Antibody variants against an SCP2 domain-containing protein

The target is an SCP2 domain-containing protein from Oceanospirillaceae: MKKALNNPVGRTLLRGLLKLNAKRYQLKNKNDNEVSEMADLNAIFTEMKSRFNADAAAGTDAVFQYEISDGGEWYVSVQDGGCEVAEGNSGDATVTLRMDSATLEEVMSGETDGMQAFMTGRIQADGDIMLATKLAALFPVA

The starting Fv, numbered sequentially along each chain, is: VH: QVQLVQSGAEVKKPGASVKVSCKAFGYTFTTSMMHWVRQAPGQGLEWVGWIFNPPGMTRYAQKFQGRVTMTRDTSISTAYMELSRLRSDDTAVYYCARSPLKSSWYLDSWGQGTMVTVSS VL: DIQMTQSPSSVSASVGDRVTIACQASQYIMNDLNWYQQRPGKAPQLLIYKASNLQSGVPSRFSGSGSGTDFTLTINSLQPEDFATYYCQQLDNNILTFGGGTKLEIK

Predicted starting complex, target first:
């Protein structure tokens, strides 16, 4: 939307990409004969990977599973000072994070603090929640 | 051999505060969340809140918001729950309970309970 | 807020009976439902986590089933030590809610 342009170009692109992925997610849960949009989450997680801070990853070995309620599943693997992202379910997540696409967008843009979203219930987490507190350092906004 | 040992029974007057302690043994205290659950005499279980160890973040059931404070001292592996402005319907057994490392949302070890009696 | 309706509030049964206890959430909660047993005068103990997983040390006569909104705990061939109160507990938005409990009494 035009009204969410307080954080300009990045938010517009992100919002468009989220809408495309929401449609793809619906298709996986309904029927393949209505495919018409690209996955928004691919661009979000590609951007997340580009933010990876290897210096902050020392001694961290974790798989962060994302389940986006109006989108899809993606996971982020941090191992040996490197970062890989992939669509789908990892099957071996250290911690699972559940949120809607609006919440993911707000956290990625810096409009909402991830820890605050967890405290207010906008992000639900299961597994080793302590490792999830490292995400802000591993993937800084800016 | 996880063990949670709570402080002893308390008798309080209405309007006072109570602070219950829960000392943890047999696991690394900083790897899990601690929950507090109460049970009034003859009643069911009621979740009060949790504290995340560390960094010490808390979440409380709406009913207790503004009257409960959960803290911890990681140097002695001890969690605390303080309930203020006590009234007679706060009379209950108060339990601490922890979740396992792999999940924070089911309570696999429970303290023995602390009876708090609020009477004039 | 998600509310939990647990039924029945009490049930009388004999040793050897099969008992089923129900728990219903007011909204969809996937499989985020746990079951606890509380014997008189004791702290609760975990029986079942995430709807159907048996906690270590719990006898196989206990089983859990369900997803979404409707969940059941089944006890096959009741033993004397099974006469207790049973609570379901759900997770939503990082807060916990317990059902009202089901008291299982000897007939």
């Amino acid at each position: 939307m035009k009204k969410a342009l307080n954080n300009p170009v990045g938010r517009t692109l992100l919002r468009g990409l989220l809408k495309l992925n929401a449609k793809r997610y619906q298709l996986k849960n309904k029927n393949d004969n209505e495919v018409s949009e690209m996955a928004d989450l691919n661009a979000i997680f590609t951007e997340m990977k580009s933010r990876f801070n290897a210096d902050a990853a020392a001694g961290t070995d974790a798989v962060f599973q994302y389940e986006i309620s109006d989108g899809g599943e993606w996971y982020v693997s941090v191992q040996d000072g490197g970062c890989e992202v992939a669509e789908g379910n990892s099957g071996d997540a250290t911690v699972t994070l559940r949120m809607d696409s609006a919440t993911l967008e707000e956290v990625m843009s810096g409009e909402t603090d991830g820890m605050q979203a967890f405290m207010t219930g906008r992000i639900q987490a299961d597994g080793d929640i302590m490792l999830a507190t490292k995400l802000a350092a591993l993937f800084p906004v800016a | 051999q996880v063990q949670l040992v709570q402080s002893g029974a308390e008798v309080k007057k209405p309007g006072a505060s109570v602070k219950v302690s829960c000392k943890a043994f047999g696991y690394t205290f900083t790897t899990s969340m601690m929950h507090w659950v109460r049970q009034a005499p003859g009643q069911g279980l009621e979740w009060v809140g949790w504290i995340f160890n560390p960094p010490g973040m808390t979440r409380y059931a709406q009913k207790f918001q503004g009257r409960v404070t959960m803290t911890r001292d990681t140097s002695i592996s001890t969690a605390y729950m303080e309930l203020s402005r006590l009234r007679s319907d706060d009379t209950a057994v108060y339990y601490c309970a922890r979740s396992p490392l792999k999940s924070s949302w089911y309570l696999d070890s429970w303290g023995q309970g602390t009876m708090v009696t609020v009477s004039s | 807020d998600i509310q939990m309706t647990q039924s029945p509030s009490s049930v009388s049964a004999s040793v050897g009976d099969r008992v089923t206890i129900a728990c219903q959430a007011s909204q969809y909660i996937m499989n985020d439902l746990n079951w606890y047993q509380q014997r008189p005068g004791k702290a609760p103990q975990l029986l079942i986590y995430k709807a159907s997983n048996l906690q270590s040390g719990v006898p196989s006569r206990f089983s859990g089933s369900g997803s979404g909104t409707d969940f059941t705990l089944t006890i096959n061939s009741l033993q004397p030590e099974d006469f207790a109160t049973y609570y379901c507990q759900q997770l939503d938005n990082n807060i916990l809610t317990f059902g009202g409990g089901t008291k299982l009494e000897i007939k």

All structures and binding outcomes here come from computer predictions of the complex, and none is measured.

The first mutant changes heavy-chain methionine 57 to glutamine in CDR-H2 and is predicted to bind more weakly than the starting design. Met57 lies against a hydrophobic patch formed by target Met115, Phe118 and Met119. Glutamine has a similar reach, but its polar amide probably suits that surface poorly. The mutant cannot be placed reliably, so its own contacts are unknown.

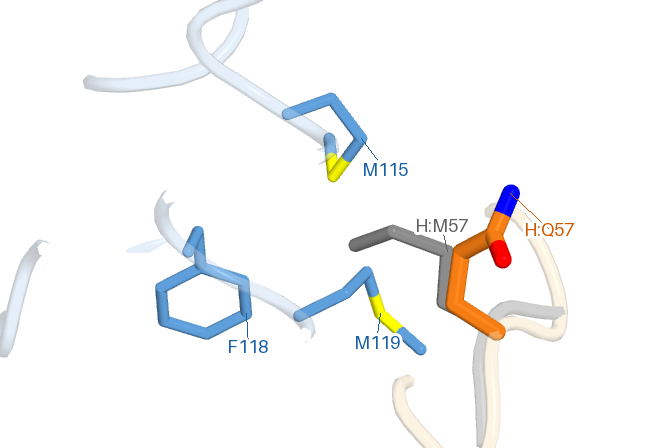
Heavy-chain methionine 57 to glutamine, with the old side chain in gray, the new one in orange, and target Met115, Phe118 and Met119 in blue. Here and below, any dashes link polar atoms that lie close in one sampled model; the text goes by what most predictions agree on, which may be fewer bonds.

Changing heavy-chain tryptophan 50 to tyrosine, also in CDR-H2, gives a predicted loss. Trp50 rests against target Phe118, and a smaller, more polar ring may cover it less well. That is an inference from the old contact, since the mutant's binding geometry is uncertain.

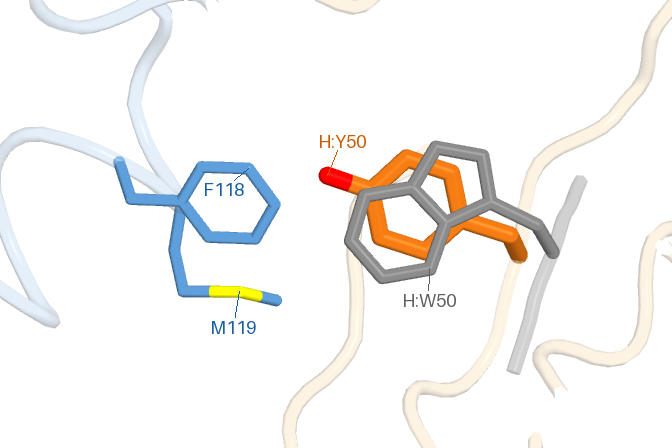
Heavy-chain tryptophan 50 to tyrosine, beside target Phe118 and Met119.

In CDR-L3, light-chain asparagine 93 to tyrosine is disfavored by the calculation. Asn93 sits against target Gly121 and hydrogen bonds to target Gln124. No dependable arrangement emerges for the mutant, but a bulky ring would plausibly struggle to reproduce the small amide's fit and hydrogen bond.

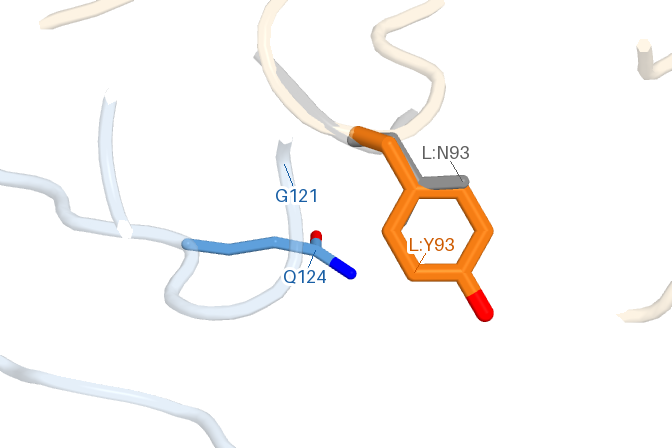
Light-chain asparagine 93 to tyrosine, with the mutant laid onto the earlier design's pose near target Gly121 and Gln124.

Heavy-chain proline 54 to alanine, in CDR-H2, leaves predicted binding about the same. Either side chain touches target Met130, so a small nonpolar group seems sufficient. Elsewhere, heavy-chain Trp105 gains packing against target Ala125, while heavy-chain Met57 leaves target Phe118. The starting design remains the incumbent, the best so far.

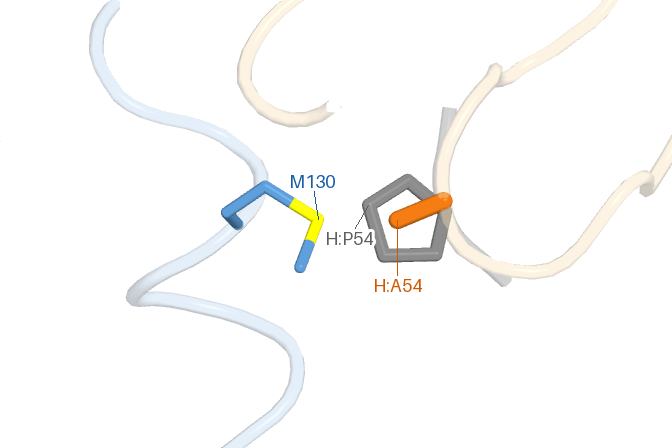
Heavy-chain proline 54 to alanine, next to target Met130.

The next mutant takes light-chain aspartate 32 to arginine in CDR-L1 and is predicted to bind more tightly. Asp32 has no consistent partner, whereas Arg32 lies against target Arg98, which light-chain Met30 stops touching. New hydrogen bonds link the light-chain Asn93 backbone to target Gln124, and light-chain Asn94 to the backbone of target Ala125. Bringing positive charges together normally has a cost, which the packing and added bonds may outweigh here. This mutant becomes the incumbent.

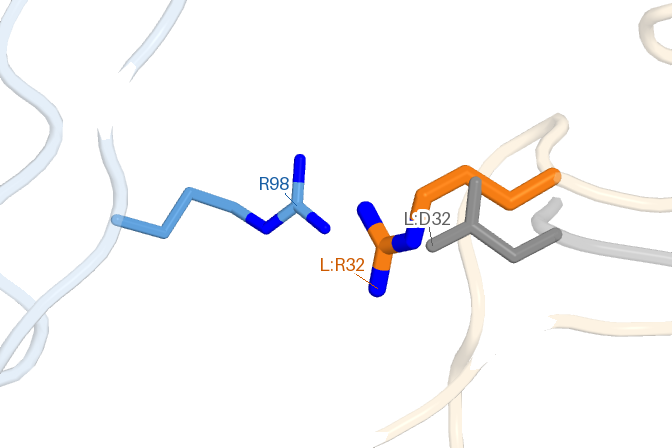
Light-chain aspartate 32 to arginine, shown with target Arg98.

Light-chain aspartate 92 to histidine, in CDR-L3, brings a large predicted loss against the new incumbent. Asp92 only grazes target Gln124, and the mutant has no trustworthy modelled placement, so the contacts do not explain the drop. Aspartate stays.

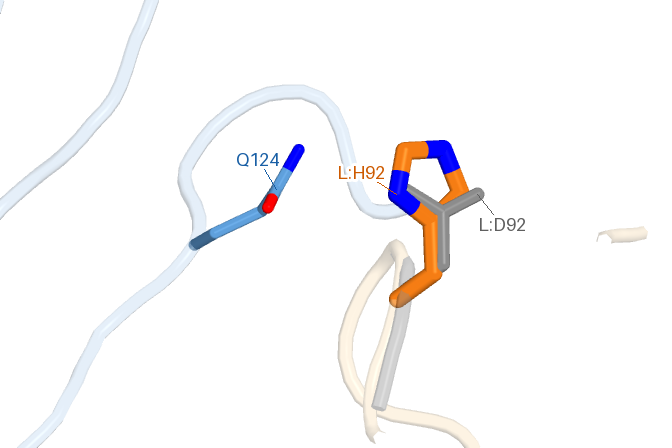
Light-chain aspartate 92 to histidine, near target Gln124.

With heavy-chain proline 55 changed to asparagine in CDR-H2, the antibody is expected to be a stronger binder. Pro55 makes no persistent contact and Asn55 merely brushes target Met115, so the benefit looks indirect. Heavy-chain Thr31, Trp50 and Phe52 gain contacts with target Met130, Met119 and Met115, respectively. In exchange, packing is lost between heavy-chain Pro54 and target Met130, heavy-chain Trp105 and target Asp126, and light-chain Arg32 and target Arg98. Removing one of two consecutive prolines may let the loop settle better against the methionines. The edit is carried forward.

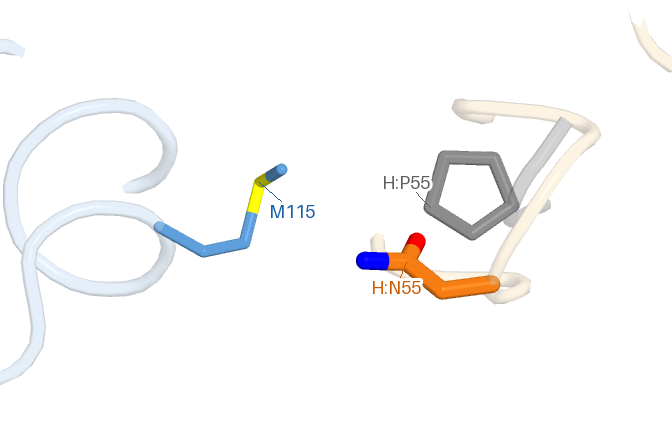
Heavy-chain proline 55 to asparagine, alongside target Met115.

In CDR-H3, heavy-chain leucine 101 to tyrosine is predicted to diminish binding sharply. Leu101 nestles against target Ile129 and Met130, and its backbone hydrogen bonds to that of Ile129. A longer, rigid side chain may be incompatible with this close approach, although the mutant's structure is too uncertain to confirm that.

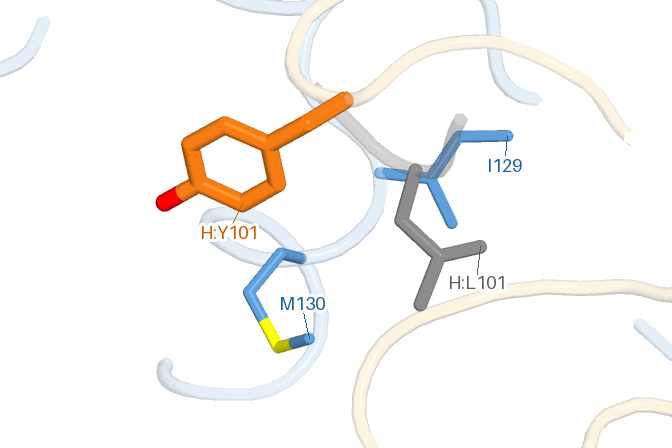
Heavy-chain leucine 101 to tyrosine, with the mutant laid onto the earlier design's pose beside target Ile129 and Met130.

At the same position, heavy-chain leucine 101 to alanine is expected to give a weaker binder than the incumbent. Ala101 skims target Asp128 and retains neither leucine's packing nor its backbone hydrogen bond. The surroundings shift too: heavy-chain Phe52 leaves target Met115 and Phe118 for Met130. Taken together, both substitutions suggest that leucine's size and shape help hold the backbones together, and it is retained.

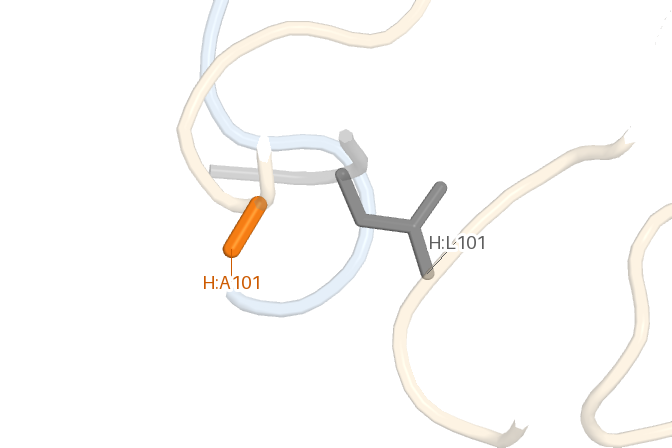
Heavy-chain leucine 101 to alanine, with the old binder laid onto the new pose and no target residue close enough to draw.

The calculation favors light-chain methionine 30 to asparagine, in CDR-L1. Neither residue has a lasting contact with the target in this background. Light-chain Arg32 regains its packing against target Arg98, while heavy-chain Phe52 loses target Phe118. A polar residue may suit this loop position better, but the contacts offer no clear explanation. Asn30 joins the incumbent.

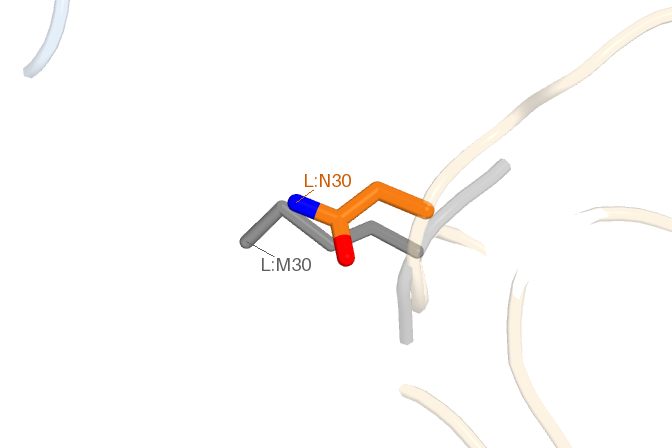
Light-chain methionine 30 to asparagine, with no target residue near enough to be shown.

Heavy-chain tryptophan 105 to phenylalanine, in CDR-H3, is a predicted loss. Trp105 touches target Phe118, Asp126 and Ile129 and hydrogen bonds to the backbone of target Ala125. Phenylalanine keeps only the Phe118 and Ile129 contacts, and its ring has no NH to donate. The light chain picks up interactions, including a salt bridge from its Asp92 to target Arg98, while heavy-chain Phe52 and Met57 lose some packing. The indole's breadth and hydrogen bond probably both matter, and tryptophan stays.

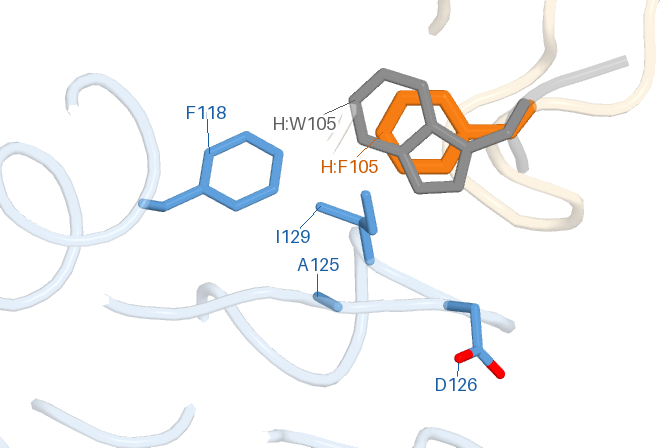
Heavy-chain tryptophan 105 to phenylalanine, among target Phe118, Ala125, Asp126 and Ile129.

Back in CDR-H2, the mutant taking heavy-chain arginine 59 to tyrosine is predicted to bind far more weakly. Arg59 hydrogen bonds to the backbone of target Met119 and leans on target Thr120. Tyrosine touches both residues but loses the bond, which suggests that packing cannot replace a long, flexible donor reaching a backbone carbonyl.

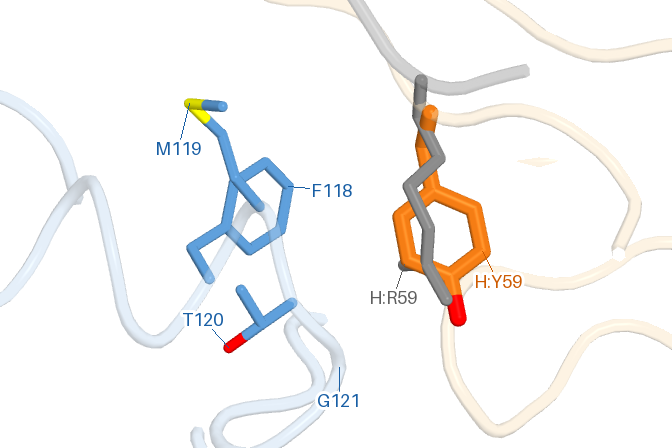
Heavy-chain arginine 59 to tyrosine, facing target Phe118, Met119, Thr120 and Gly121.

Heavy-chain arginine 59 to glycine is strongly disfavored by the calculation as well. Without a side chain, the position no longer engages the target. Heavy-chain Met57 gains target Phe118, and heavy-chain Phe52 loses target Met115. Both replacements remove arginine's hydrogen bond and positive charge, so either could contribute. The incumbent is unchanged.

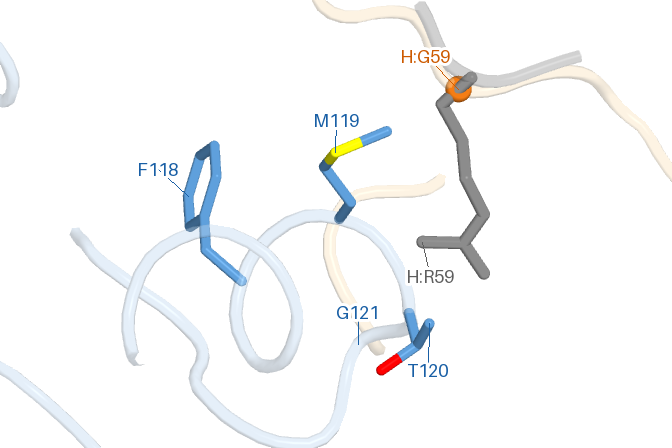
Heavy-chain arginine 59 to glycine, with target Phe118, Met119, Thr120 and Gly121.

Light-chain aspartate 92 to tyrosine, in CDR-L3, is predicted to boost binding. Where aspartate hardly reaches target Gln124, Tyr92 lies against target Arg98 and hydrogen bonds to it through its own backbone. Light-chain Arg32 trades its packing on Arg98 for a hydrogen bond to target Thr96, plus packing and a salt bridge with target Asp126. Heavy-chain Phe52 loses target Ile129 and Thr133. Tyrosine plausibly gives the target arginine a better neighbor while freeing light-chain Arg32 to pair with an acid. Histidine's result in an earlier background cautions that not every ring will do. This mutant takes over as the incumbent.

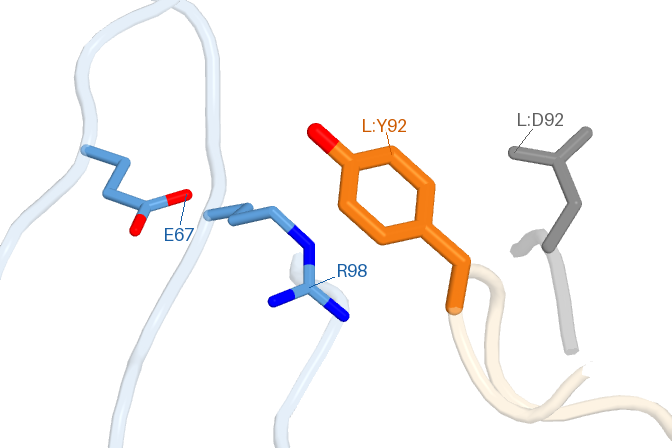
Light-chain aspartate 92 to tyrosine, with the old binder laid onto the new pose near target Glu67 and Arg98.

A predicted loss follows from changing light-chain arginine 32 to tyrosine in CDR-L1. Tyr32 contacts target Arg98 and Asp126 and removes the like-charge pairing, but it gives up the salt bridge to Asp126 and the hydrogen bond to target Thr96. Heavy-chain Trp105 also slips off target Asp126. Arginine's polar interactions appear to be worth more than the repulsion costs, so it is kept.

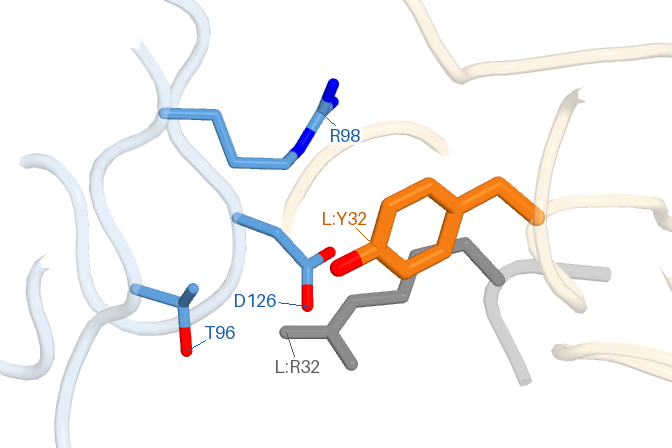
Light-chain arginine 32 to tyrosine, shown with target Thr96, Arg98 and Asp126.

The best design overall combines heavy-chain proline 55 to asparagine with light-chain methionine 30 to asparagine, aspartate 32 to arginine and aspartate 92 to tyrosine. Its interface is modelled with confidence, and it is predicted to bind far more tightly than the start.

Its sequence is: VH: QVQLVQSGAEVKKPGASVKVSCKAFGYTFTTSMMHWVRQAPGQGLEWVGWIFNPNGMTRYAQKFQGRVTMTRDTSISTAYMELSRLRSDDTAVYYCARSPLKSSWYLDSWGQGTMVTVSS VL: DIQMTQSPSSVSASVGDRVTIACQASQYINNRLNWYQQRPGKAPQLLIYKASNLQSGVPSRFSGSGSGTDFTLTINSLQPEDFATYYCQQLYNNILTFGGGTKLEIK

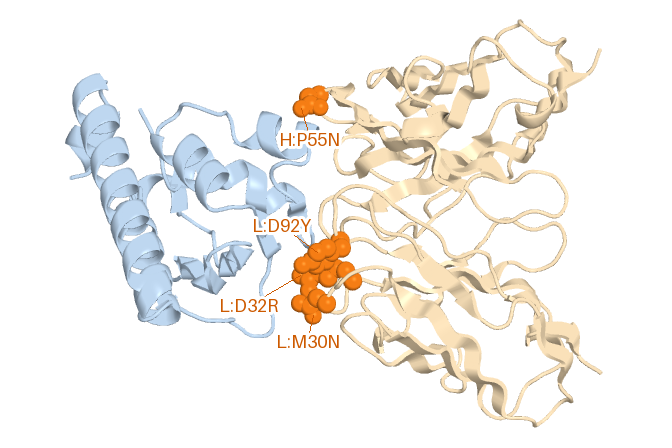
The whole final complex, with the target in pale blue, the binder in pale orange and the side chains that differ from the start as orange spheres.

Against this target, the predictions favor hydrophobic cover for Met115, Phe118, Met119, Ile129 and Met130, supplied by heavy-chain Trp50, Phe52, Met57, Leu101 and Trp105. They also favor hydrogen bonds to the target's backbone around residues 118 to 129, made by heavy-chain Leu101, Ser104 and Trp105 and light-chain Asn94. The charged patch is best met by light-chain Arg32 at target Asp126 and Thr96, with light-chain Tyr92 against target Arg98. Asparagine is preferred at heavy-chain 55 and light-chain 30, apparently for indirect reasons, and heavy-chain 54 accepts proline or alanine.

The predictions also favor keeping heavy-chain Arg59 and light-chain Asn93, although neither is among the final model's main contacts. They argue against smaller rings in place of the two interface tryptophans, a polar amide at heavy-chain 57, a much larger or smaller residue at heavy-chain 101, histidine at light-chain 92, and giving up the positive side chain at light-chain 32.